# Fitting a nanobody to a helical face of AhpD

How does a binder cover oily side chains when charges surround them? That was the problem on this bacterial target, an alkylhydroperoxidase AhpD family core domain-containing protein. The mostly helical site mixed a hydrophobic patch (L12, F23, F26, V27) with acids (D28, D30, D36, E45), lysines (K13, K66, K69) and glutamines (Q31, Q70, Q71). Burying the patch can pay, but stripping water from polar groups is costly unless they find new partners.

All structures and binding changes here were computed by a structure prediction model, not measured.

Target: MVGVRHFQYSRLKELSNHHEGAFHAFVDFDQKSMKDGAISAKDKELIAVASAHTTGCPYCIDVHTKGAKQQGATKEEVAEAIFVATALKAGSAIAHSVNALNAYDE

Starting nanobody: EVQLVESGGGLVQAGDSLRLSCTASGRSLSSYTPAWFRQAPGKEREFVSVIWWVDGDTDYADSVRGRFSISADSAKNTVYLQMNSLKPEDTAVYYCAVTRYYSLLGYGKEKYYDHWGQGTQVTVSS

Computed backbone of the complex, before any changes:
């Protein structure tokens, strides 16, 4: 995974200066999405870790793993979230086999 | 629930140093992201500094970068703001604030923080 550098996050602060309205709307949406609700903030961070592995975003993996740790998630819980994402990605490949088998039989 | 008490404010001369403390009770600060804000008379409250306790990273407002330093002491459940080379423009009530959440976006905004101290006055005379 490519390392995340502090300089890259200060460029995100610069981005906000060029369209404050859109940036603040996104930050507000993100904060509301990640706070405690029906699903705890801890579990939301673990869901985010799994989601980030599916989308392949190294910055998101870094941020949400640290967020999970701050919410009290253990390394074991983070690993389980990663394996859920792994199972789903692998499961997608198997699920698509129907398309291959149908094509073969056509 | 967490309670925050700031201390260390006072009247100083331009060029002096001062160290502010923010001591938490009720909860360990290591489960939070602590920050300092300040409010000068007649102005909006503004971001000063943040420390992400989970990884030790920090950030500062441009107006204080290189002069102020944020640090944390888990044994004392305390966050510090070391203020060097103080200027009259640094005169303000300084607030400690914390959030349970981790983000590298929006940490410079008041609404991001859930718990606030009562503030400590810093006055820098010329």
């Amino acid at each position: 995974m490519v390392g995340v550098r502090h300089f890259q996050y200060s460029r995100l602060k610069e981005l906000s200066n060029h369209h404050e309205g859109a940036f603040h709307a996104f930050v507000d949406f993100d904060q509301k999405s990640m706070k405690d609700g029906a699903i705890s903030a801890k579990d939301k961070e673990l869901i985010a870790v799994a989601s980030a592995h599916t989308t392949g975003c190294p910055y998101c993996i870094d941020v949400h793993t640290k967020g999970a740790k701050q919410q009290g998630a253990t390394k074991e819980e983070v690993a389980e979230a990663i394996f859920v994402a792994t199972a789903l990605k692998a499961g997608s490949a198997i699920a698509h086999s129907v398309n291959a088998l149908n094509a073969y039989d056509e | 629930e967490v309670q925050l008490v700031e201390s260390g404010g006072g009247l100083v001369q331009a060029g002096d140093s001062l160290r502010l403390s923010c001591t938490a009770s009720g909860r360990s600060l290591s489960s939070y992201t602590p920050a300092w804000f300040r409010q000068a008379p007649g102005k909006e409250r503004e971001f000063v500094s943040v420390i992400w306790w989970v990884d030790g990273d920090t950030d500062y407002a441009d107006s204080v970068r290189g002069r102020f330093s944020i640090s944390a002491d888990s044994a004392k459940n305390t966050v510090y703001l070391q203020m060097n080379s103080l200027k009259p423009e640094d005169t303000a009530v300084y607030y400690c604030a914390v959030t349970r959440y981790y983000s590298l976006l929006g940490y410079g905004k008041e609404k991001y923080y859930d718990h606030w101290g009562q503030g400590t006055q810093v006055t820098v005379s010329s």

Numbering is sequential along each chain, not an antibody scheme. Initially, the binder's CDR1 reached target Q70, CDR2 met the lysines, and CDR3 supplied most other contacts. Each trial modified the best design so far, the incumbent, and was compared with it.

## Trial 1: Y101R and D114E

In CDR3, Y101 lay against target K35 and A41, its backbone hydrogen-bonded to Q70, while D114 had no stable contact. Together, these changes impaired predicted binding and were dropped. R101 formed salt bridges with target D30 and E45 and touched M34, while E114 stayed unengaged. The contacts did not explain the decline.

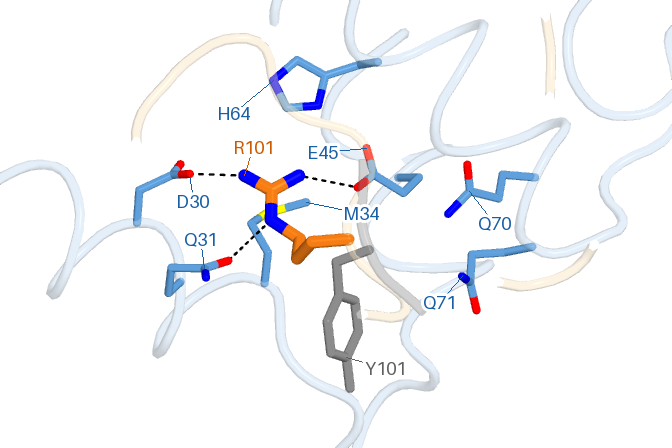
Y101R near target D30, M34 and E45, with the old side chain gray, the new one orange and target residues blue. These views use one predicted model apiece and draw its polar contacts as dashes; the text follows the consensus of the predictions, so the two can differ.

## Trial 2: S103T and G108W

CDR3's S103 grazed target D30, and G108 had no lasting contact. With this pair, modelled binding improved, and both changes were kept. T103 only brushed target Q31, but W108 settled against K13 and F23. The indole plausibly covered exposed nonpolar surface, outweighing the loss of binder Y101's backbone hydrogen bond, though it was not tested alone.

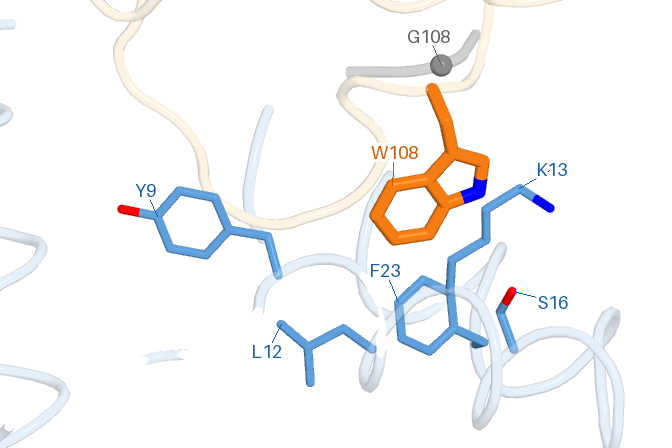
G108W beside target L12, K13 and F23.

## Trial 3: T99Q, Y101R and L104K

Within CDR3, T99 skimmed target Q70, Y101 rested on K35 and A41, and L104 on Y9 and V63. The computed effect on binding was favorable, and all three were carried forward.

R101 again paired with target D30 and E45, K104 retained Y9, and Q99 lightly touched Q31 and Q70. Binder R100 lost its salt bridge to target D36. Since Y101R also featured in trial 1's setback, its companions or the altered background evidently mattered.

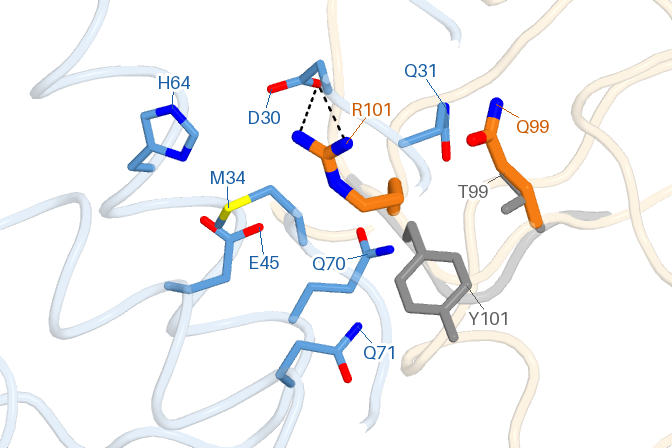
Y101R and T99Q among target D30, Q31, E45 and Q70.

## Trial 4: Y102Q and K109E

In CDR3, Y102 covered target V63, K66 and G67, and K109 leaned on H24. With these changes, the binder was expected to bind much less avidly. Q102 touched only target K66 and Q70, E109 hydrogen-bonded to H24, and binder R100 lost its hydrogen bonds to target Q70 and Q71. Removing the ring may have unsettled the neighboring loop.

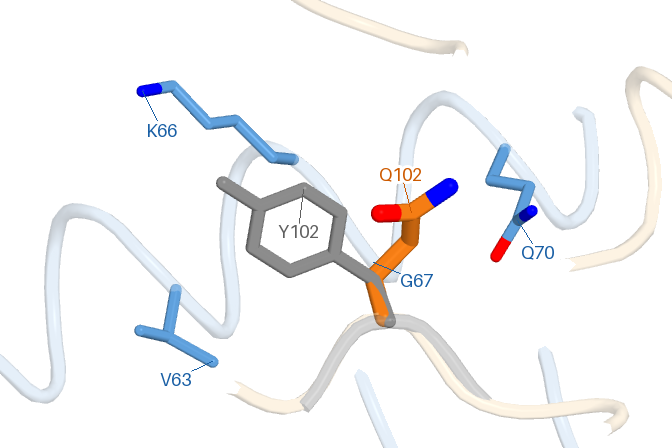
Y102Q opposite target V63, K66, G67 and Q70.

## Trial 5: Y102I and L105T

Y102 sat over target V63, K66 and G67, and CDR3's L105 over L12, F23 and F26. In predicted binding, the variant was far inferior to the incumbent. The model could not place it reliably, so no new contacts could be read. Shrinking both side chains perhaps removed too much packing.

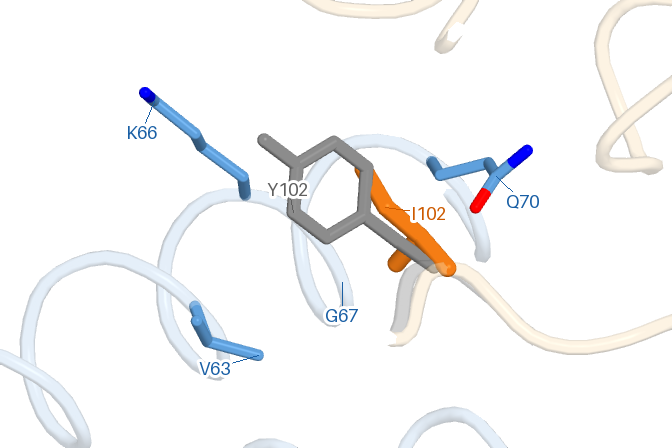
Y102I with target V63, K66 and G67.

## Trial 6: S31R and W53I

CDR1's S31 barely reached target Q70 and Q71, and CDR2's W53 had no persistent contact. Predicted affinity was higher, making this the new incumbent. R31 hydrogen-bonded to the backbone of target Q70 and lay along Q71, while I53 remained unengaged. Arginine's reach offered one explanation, but an indirect effect of W53I was also possible.

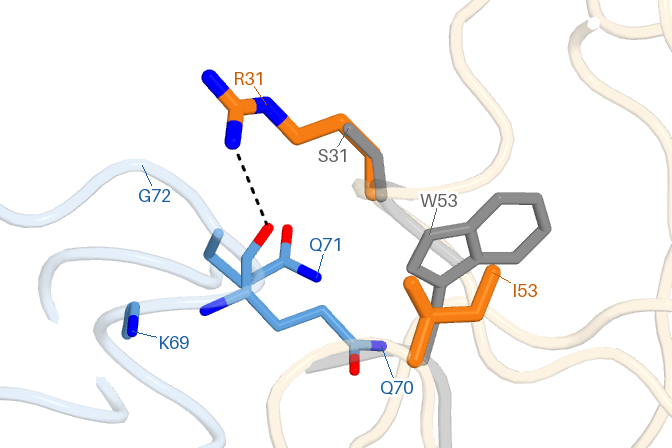
S31R and W53I near target K69, Q70 and Q71.

## Trial 7: Q99R, T103K and K104T

Binder Q99 now hydrogen-bonded to target Q31, T103 brushed Q31 and V63, and K104 rested on Y9. These changes weakened modelled binding and were discarded. R99 kept the hydrogen bond and K103 took over target Y9, leaving T104 with only glancing contacts. Moving the lysine along the loop may have distorted its fit.

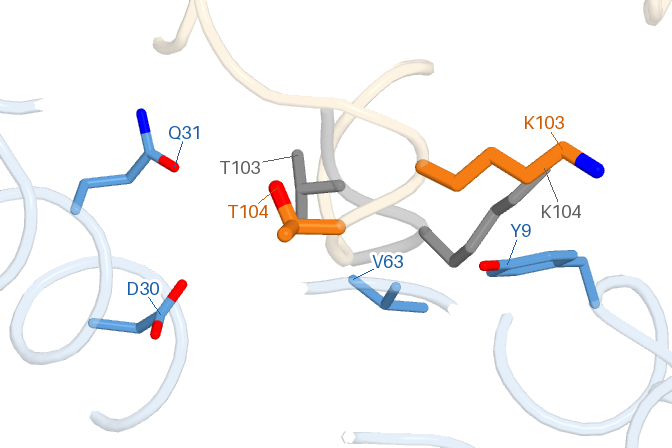
K104T and T103K near target Y9, Q31 and V63.

## Trial 8: Y102G and Y112M

Y102 covered target V63, K66 and G67, while CDR3's Y112 lay across V27, D28 and Q31, hydrogen-bonding to D28. Here, computed binding worsened sharply. G102 offered just a backbone hydrogen bond to target Q70. M112 kept target V27 and Q31 but lost D28, as did binder K111. Lost ring packing and a looser backbone probably both contributed.

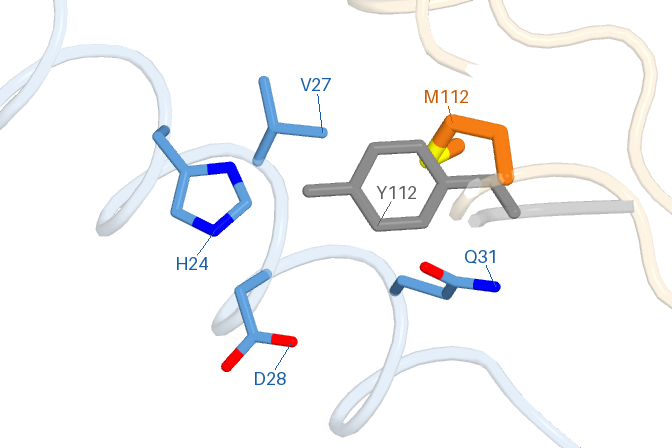
Y112M beside target V27, D28 and Q31.

## Trial 9: V54Y and K104W

CDR2's V54 touched target K69, and K104 touched Y9. The predicted effect on binding was strongly unfavorable. Y54 added target Q70, and W104 spread across F7, Y9, Y59, D62 and V63. However, binder R31 lost target Q70 and Q71, and binder L105 left target F23. The added bulk may have levered other residues out of place.

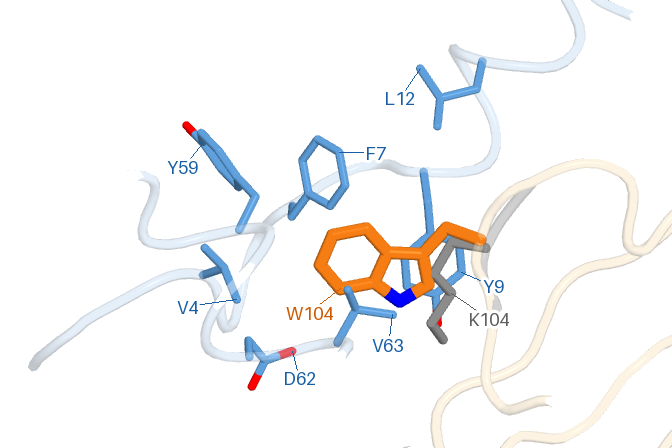
K104W among target F7, Y9, Y59, D62 and V63.

## Trial 10: Y32R and Q99V

CDR1's Y32 grazed target Q70, and Q99 hydrogen-bonded to target Q31. The model suggested that this variant would bind far less avidly. R32 remained marginal, and valine's side chain could not replace the glutamine's hydrogen bond. Binder T33 and R100 also lost hydrogen bonds to target Q70, hinting that the changed residues had helped position their neighbors.

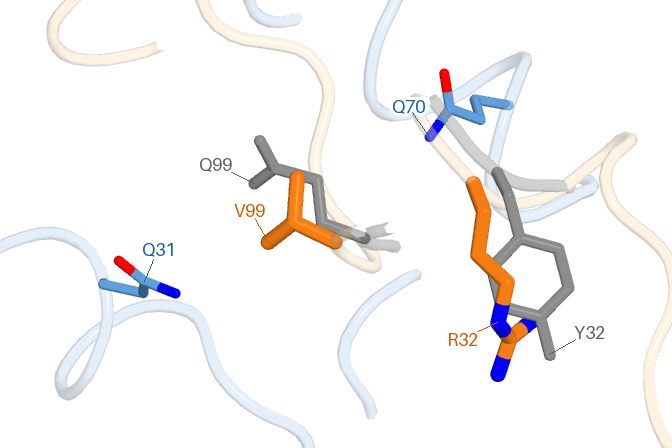
Q99V and Y32R near target Q31 and Q70.

## Trial 11: R101H and T103S

R101 bridged target D30 and E45 and touched M34, while T103 skimmed Q31 and V63. For expected binding, the pair fell below the incumbent. H101 hydrogen-bonded to target D30 and touched Q31 and M34, but the salt bridges disappeared; S103 stayed peripheral. Shorter and mostly neutral, histidine probably suited these acids less well.

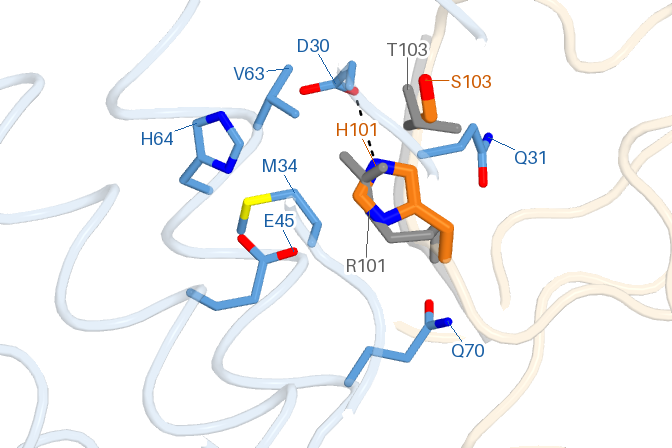
R101H and T103S near target D30, Q31, M34 and E45.

## Trial 12: V54D and K104F

V54 leaned on target K69, and K104 on Y9. Computed affinity was much lower than the incumbent's. D54 gained a salt bridge with target K69, and F104 contacted F7, Y9 and V63, but binder R31 slipped off target Q71 and binder Y112 stopped packing against target D28. As in trial 9, an aromatic at 104 may have shifted the fit, although position 54 changed both times.

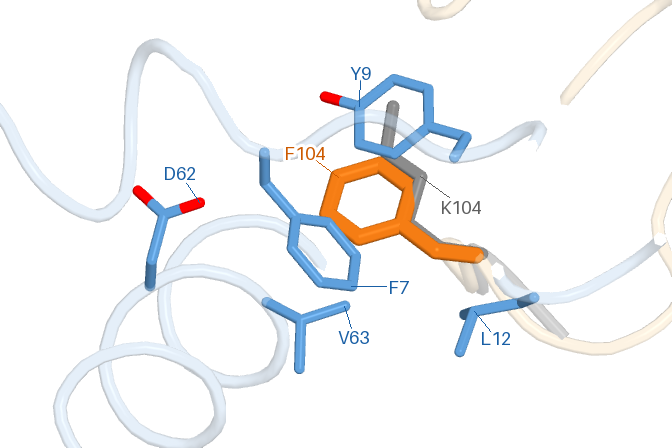
K104F against target F7, Y9 and V63.

## Trial 13: T33V and R101Y

CDR1's T33 hydrogen-bonded to target Q70, and R101 paired with D30 and E45. Once introduced, these changes reduced predicted binding. V33, lacking a hydroxyl, merely brushed target Q70. Y101 hydrogen-bonded to target D30 and also touched Q31, M34 and H64. Broader packing apparently did not repay the lost salt bridges and threonine hydrogen bond.

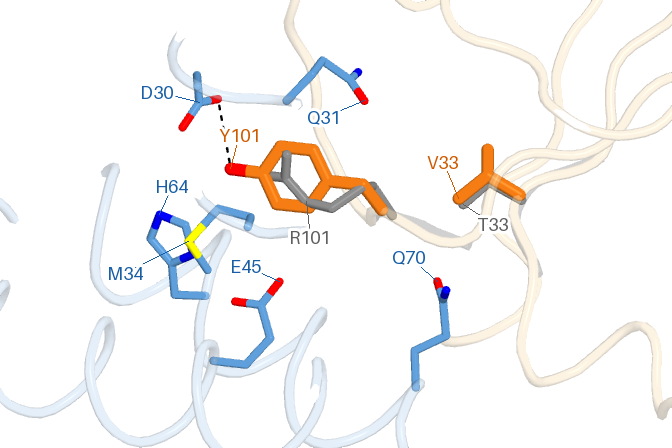
R101Y and T33V near target D30, E45, H64 and Q70.

## Trial 14: R31Y and Y102V

Binder R31 engaged target Q71 and the Q70 backbone, and Y102 covered V63, K66 and G67. For this combination, modelled binding dropped steeply. Y31 retained target Q71, adding a backbone hydrogen bond there, but lost Q70. V102 touched target K66, G67 and Q70 but missed V63, so it may have been too short for this surface.

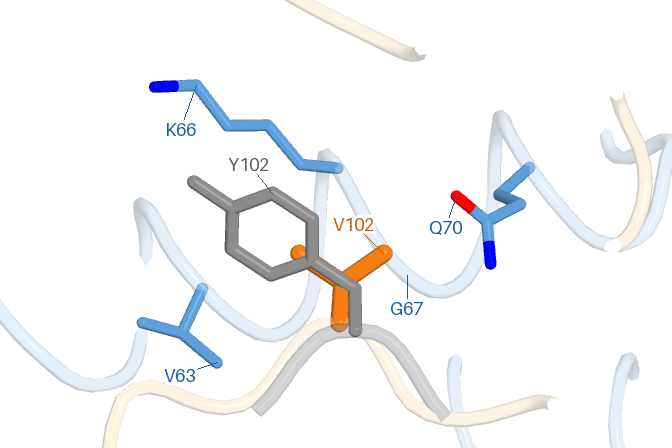
Y102V facing target V63, K66, G67 and Q70.

## Trial 15: R31S, Y32V and K104R

Binder R31 held target Q70 and Q71, Y32 brushed Q70, and K104 lay on Y9. The net computed effect on binding was about nil, and the incumbent stayed. S31 and V32 hardly touched target Q70, while R104 kept Y9 despite nearing the like charge of K66. Binder R31 thus looked dispensable here, unless the other changes compensated.

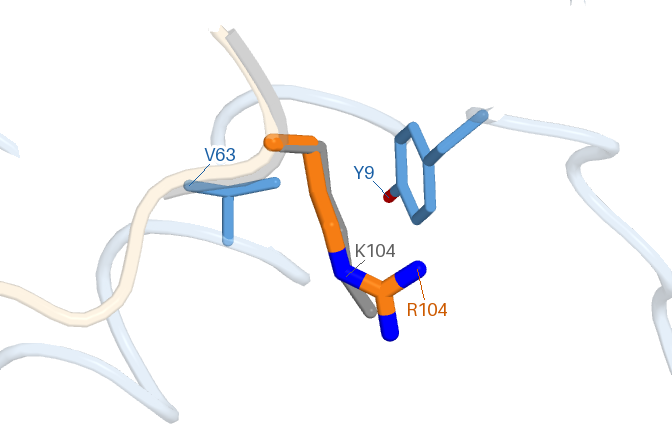
K104R beside target Y9 and V63.

## Trial 16: R100D and W108D

CDR3's R100 had regained its salt bridge to target D36 and hydrogen-bonded to Q70 and Q71, while W108 rested on K13 and F23. This variant was predicted to bind much less tightly. D100 kept only a backbone hydrogen bond to target Q71, and D108 only touched K13. Likely costs included a reversed charge near target D36 and lost cover over F23.

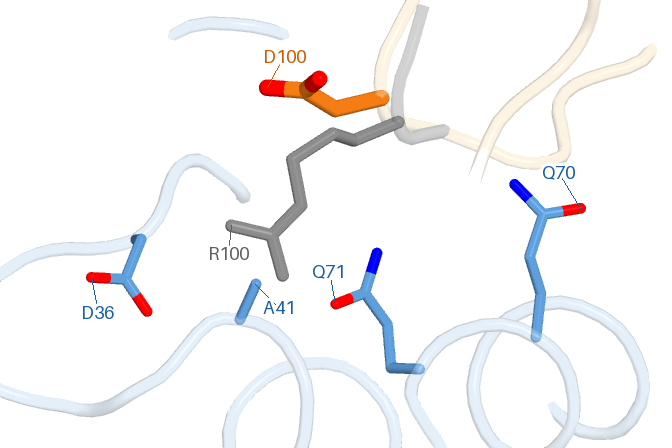
R100D near target D36, Q70 and Q71.

## Trial 17: D55Y and Y112W

CDR2's D55 formed a salt bridge with target K66, and Y112 packed on V27, D28 and Q31, hydrogen-bonding to D28. In modelled binding, the result was inferior to the incumbent. Y55 lay against target K66 and K69, and W112 preserved the packing. But the salt bridge and hydrogen bond vanished, along with binder K111's bridge to target D28, probably explaining the decline.

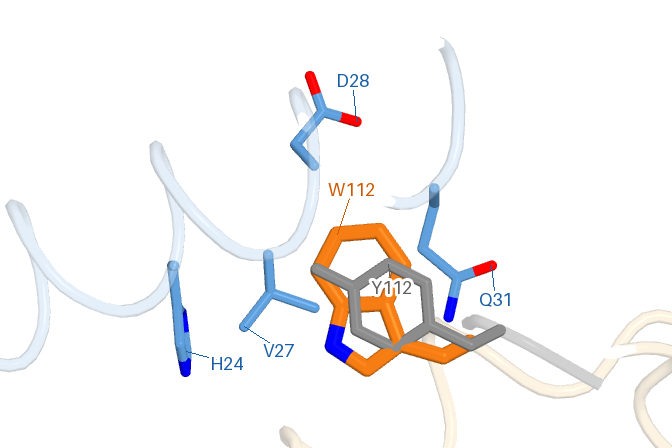
Y112W against target V27, D28 and Q31.

## Trial 18: R101I and L105I

R101 engaged target D30, E45 and M34, and L105 sat on F23 and F26. Expected affinity was lower than the incumbent's. I101 touched only target Q31, while I105 contacted L12, F26 and V27 but not F23. Leaving the acids without their arginine was a plausible cost, and the altered branching at 105 may have added to it.

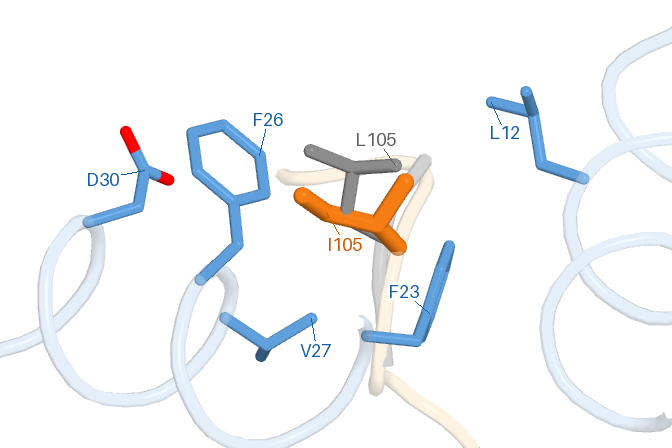
L105I among target L12, F23, F26 and V27.

## Trial 19: R31V and Y102F

Binder R31 contacted target Q70 and Q71, and Y102 covered V63, K66 and G67. Together, the changes severely impaired predicted binding. V31 made only a backbone hydrogen bond to target Q70, while F102 kept all the tyrosine's packing partners and added Q70. The contacts did not explain so large a drop; either the missing hydroxyl or the valine could have mattered.

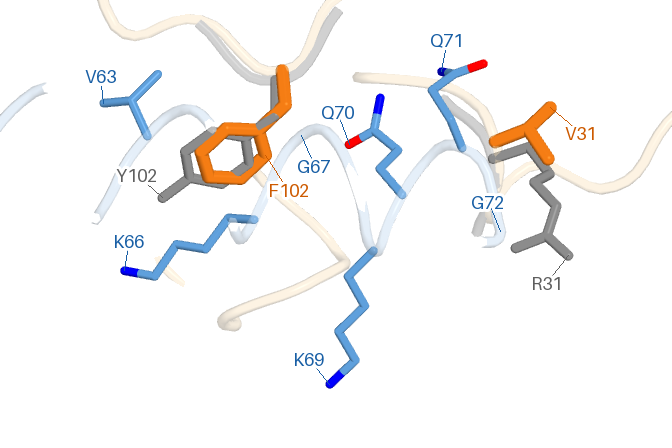
Y102F and R31V near target V63, K66, G67, Q70 and Q71.

## The resulting design

The best design came from trial 6 and carried S31R, W53I, T99Q, Y101R, S103T, L104K and G108W. Its predicted binding was far better than the starting nanobody's, although the modelled interface was only moderately confident.

Final nanobody: EVQLVESGGGLVQAGDSLRLSCTASGRSLSRYTPAWFRQAPGKEREFVSVIWIVDGDTDYADSVRGRFSISADSAKNTVYLQMNSLKPEDTAVYYCAVQRRYTKLGYWKEKYYDHWGQGTQVTVSS

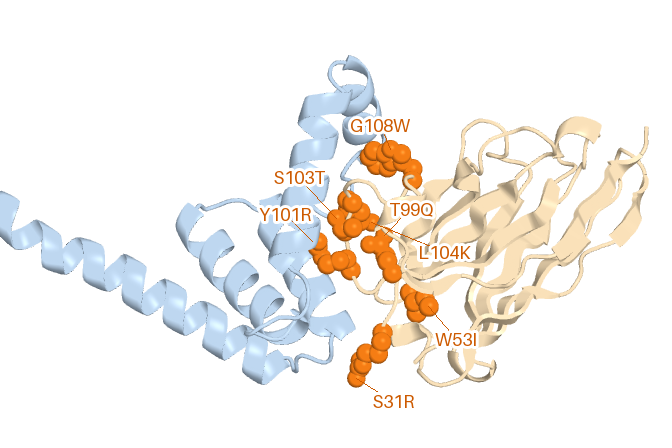
The final complex, with the target pale blue, the binder pale orange and side chains differing from the start as orange spheres.

## What this target wants from a binder

The predictions favored a CDR3 that matched each patch's chemistry, though every trial combined changes, so individual preferences remain inferences. The most consistent was tyrosine at binder position 102, over target V63, K66 and G67: every variant replacing it fared far worse, even with phenylalanine. Binder L105 and W108 supplied nonpolar cover around target F23.

The target's acids favored positive partners: binder R100 for D36, R101 for D30 and E45, and K111 for D28. Binder D55 complemented target K66. Hydrogen-bonding side chains suited binder positions 33 (threonine, to target Q70), 99 (glutamine, to target Q31) and 112 (tyrosine, to target D28). Binder position 104 accommodated lysine or arginine beside target Y9, while arginine at 31 looked useful but not essential.

The predictions argued against aromatics at 104, aspartates at 100 and 108, and trading the incumbent's salt bridges or hydrogen bonds for extra packing. New contacts often accompanied weaker predicted binding, particularly when the hydrogen bonds around target Q70 and Q71 gave way.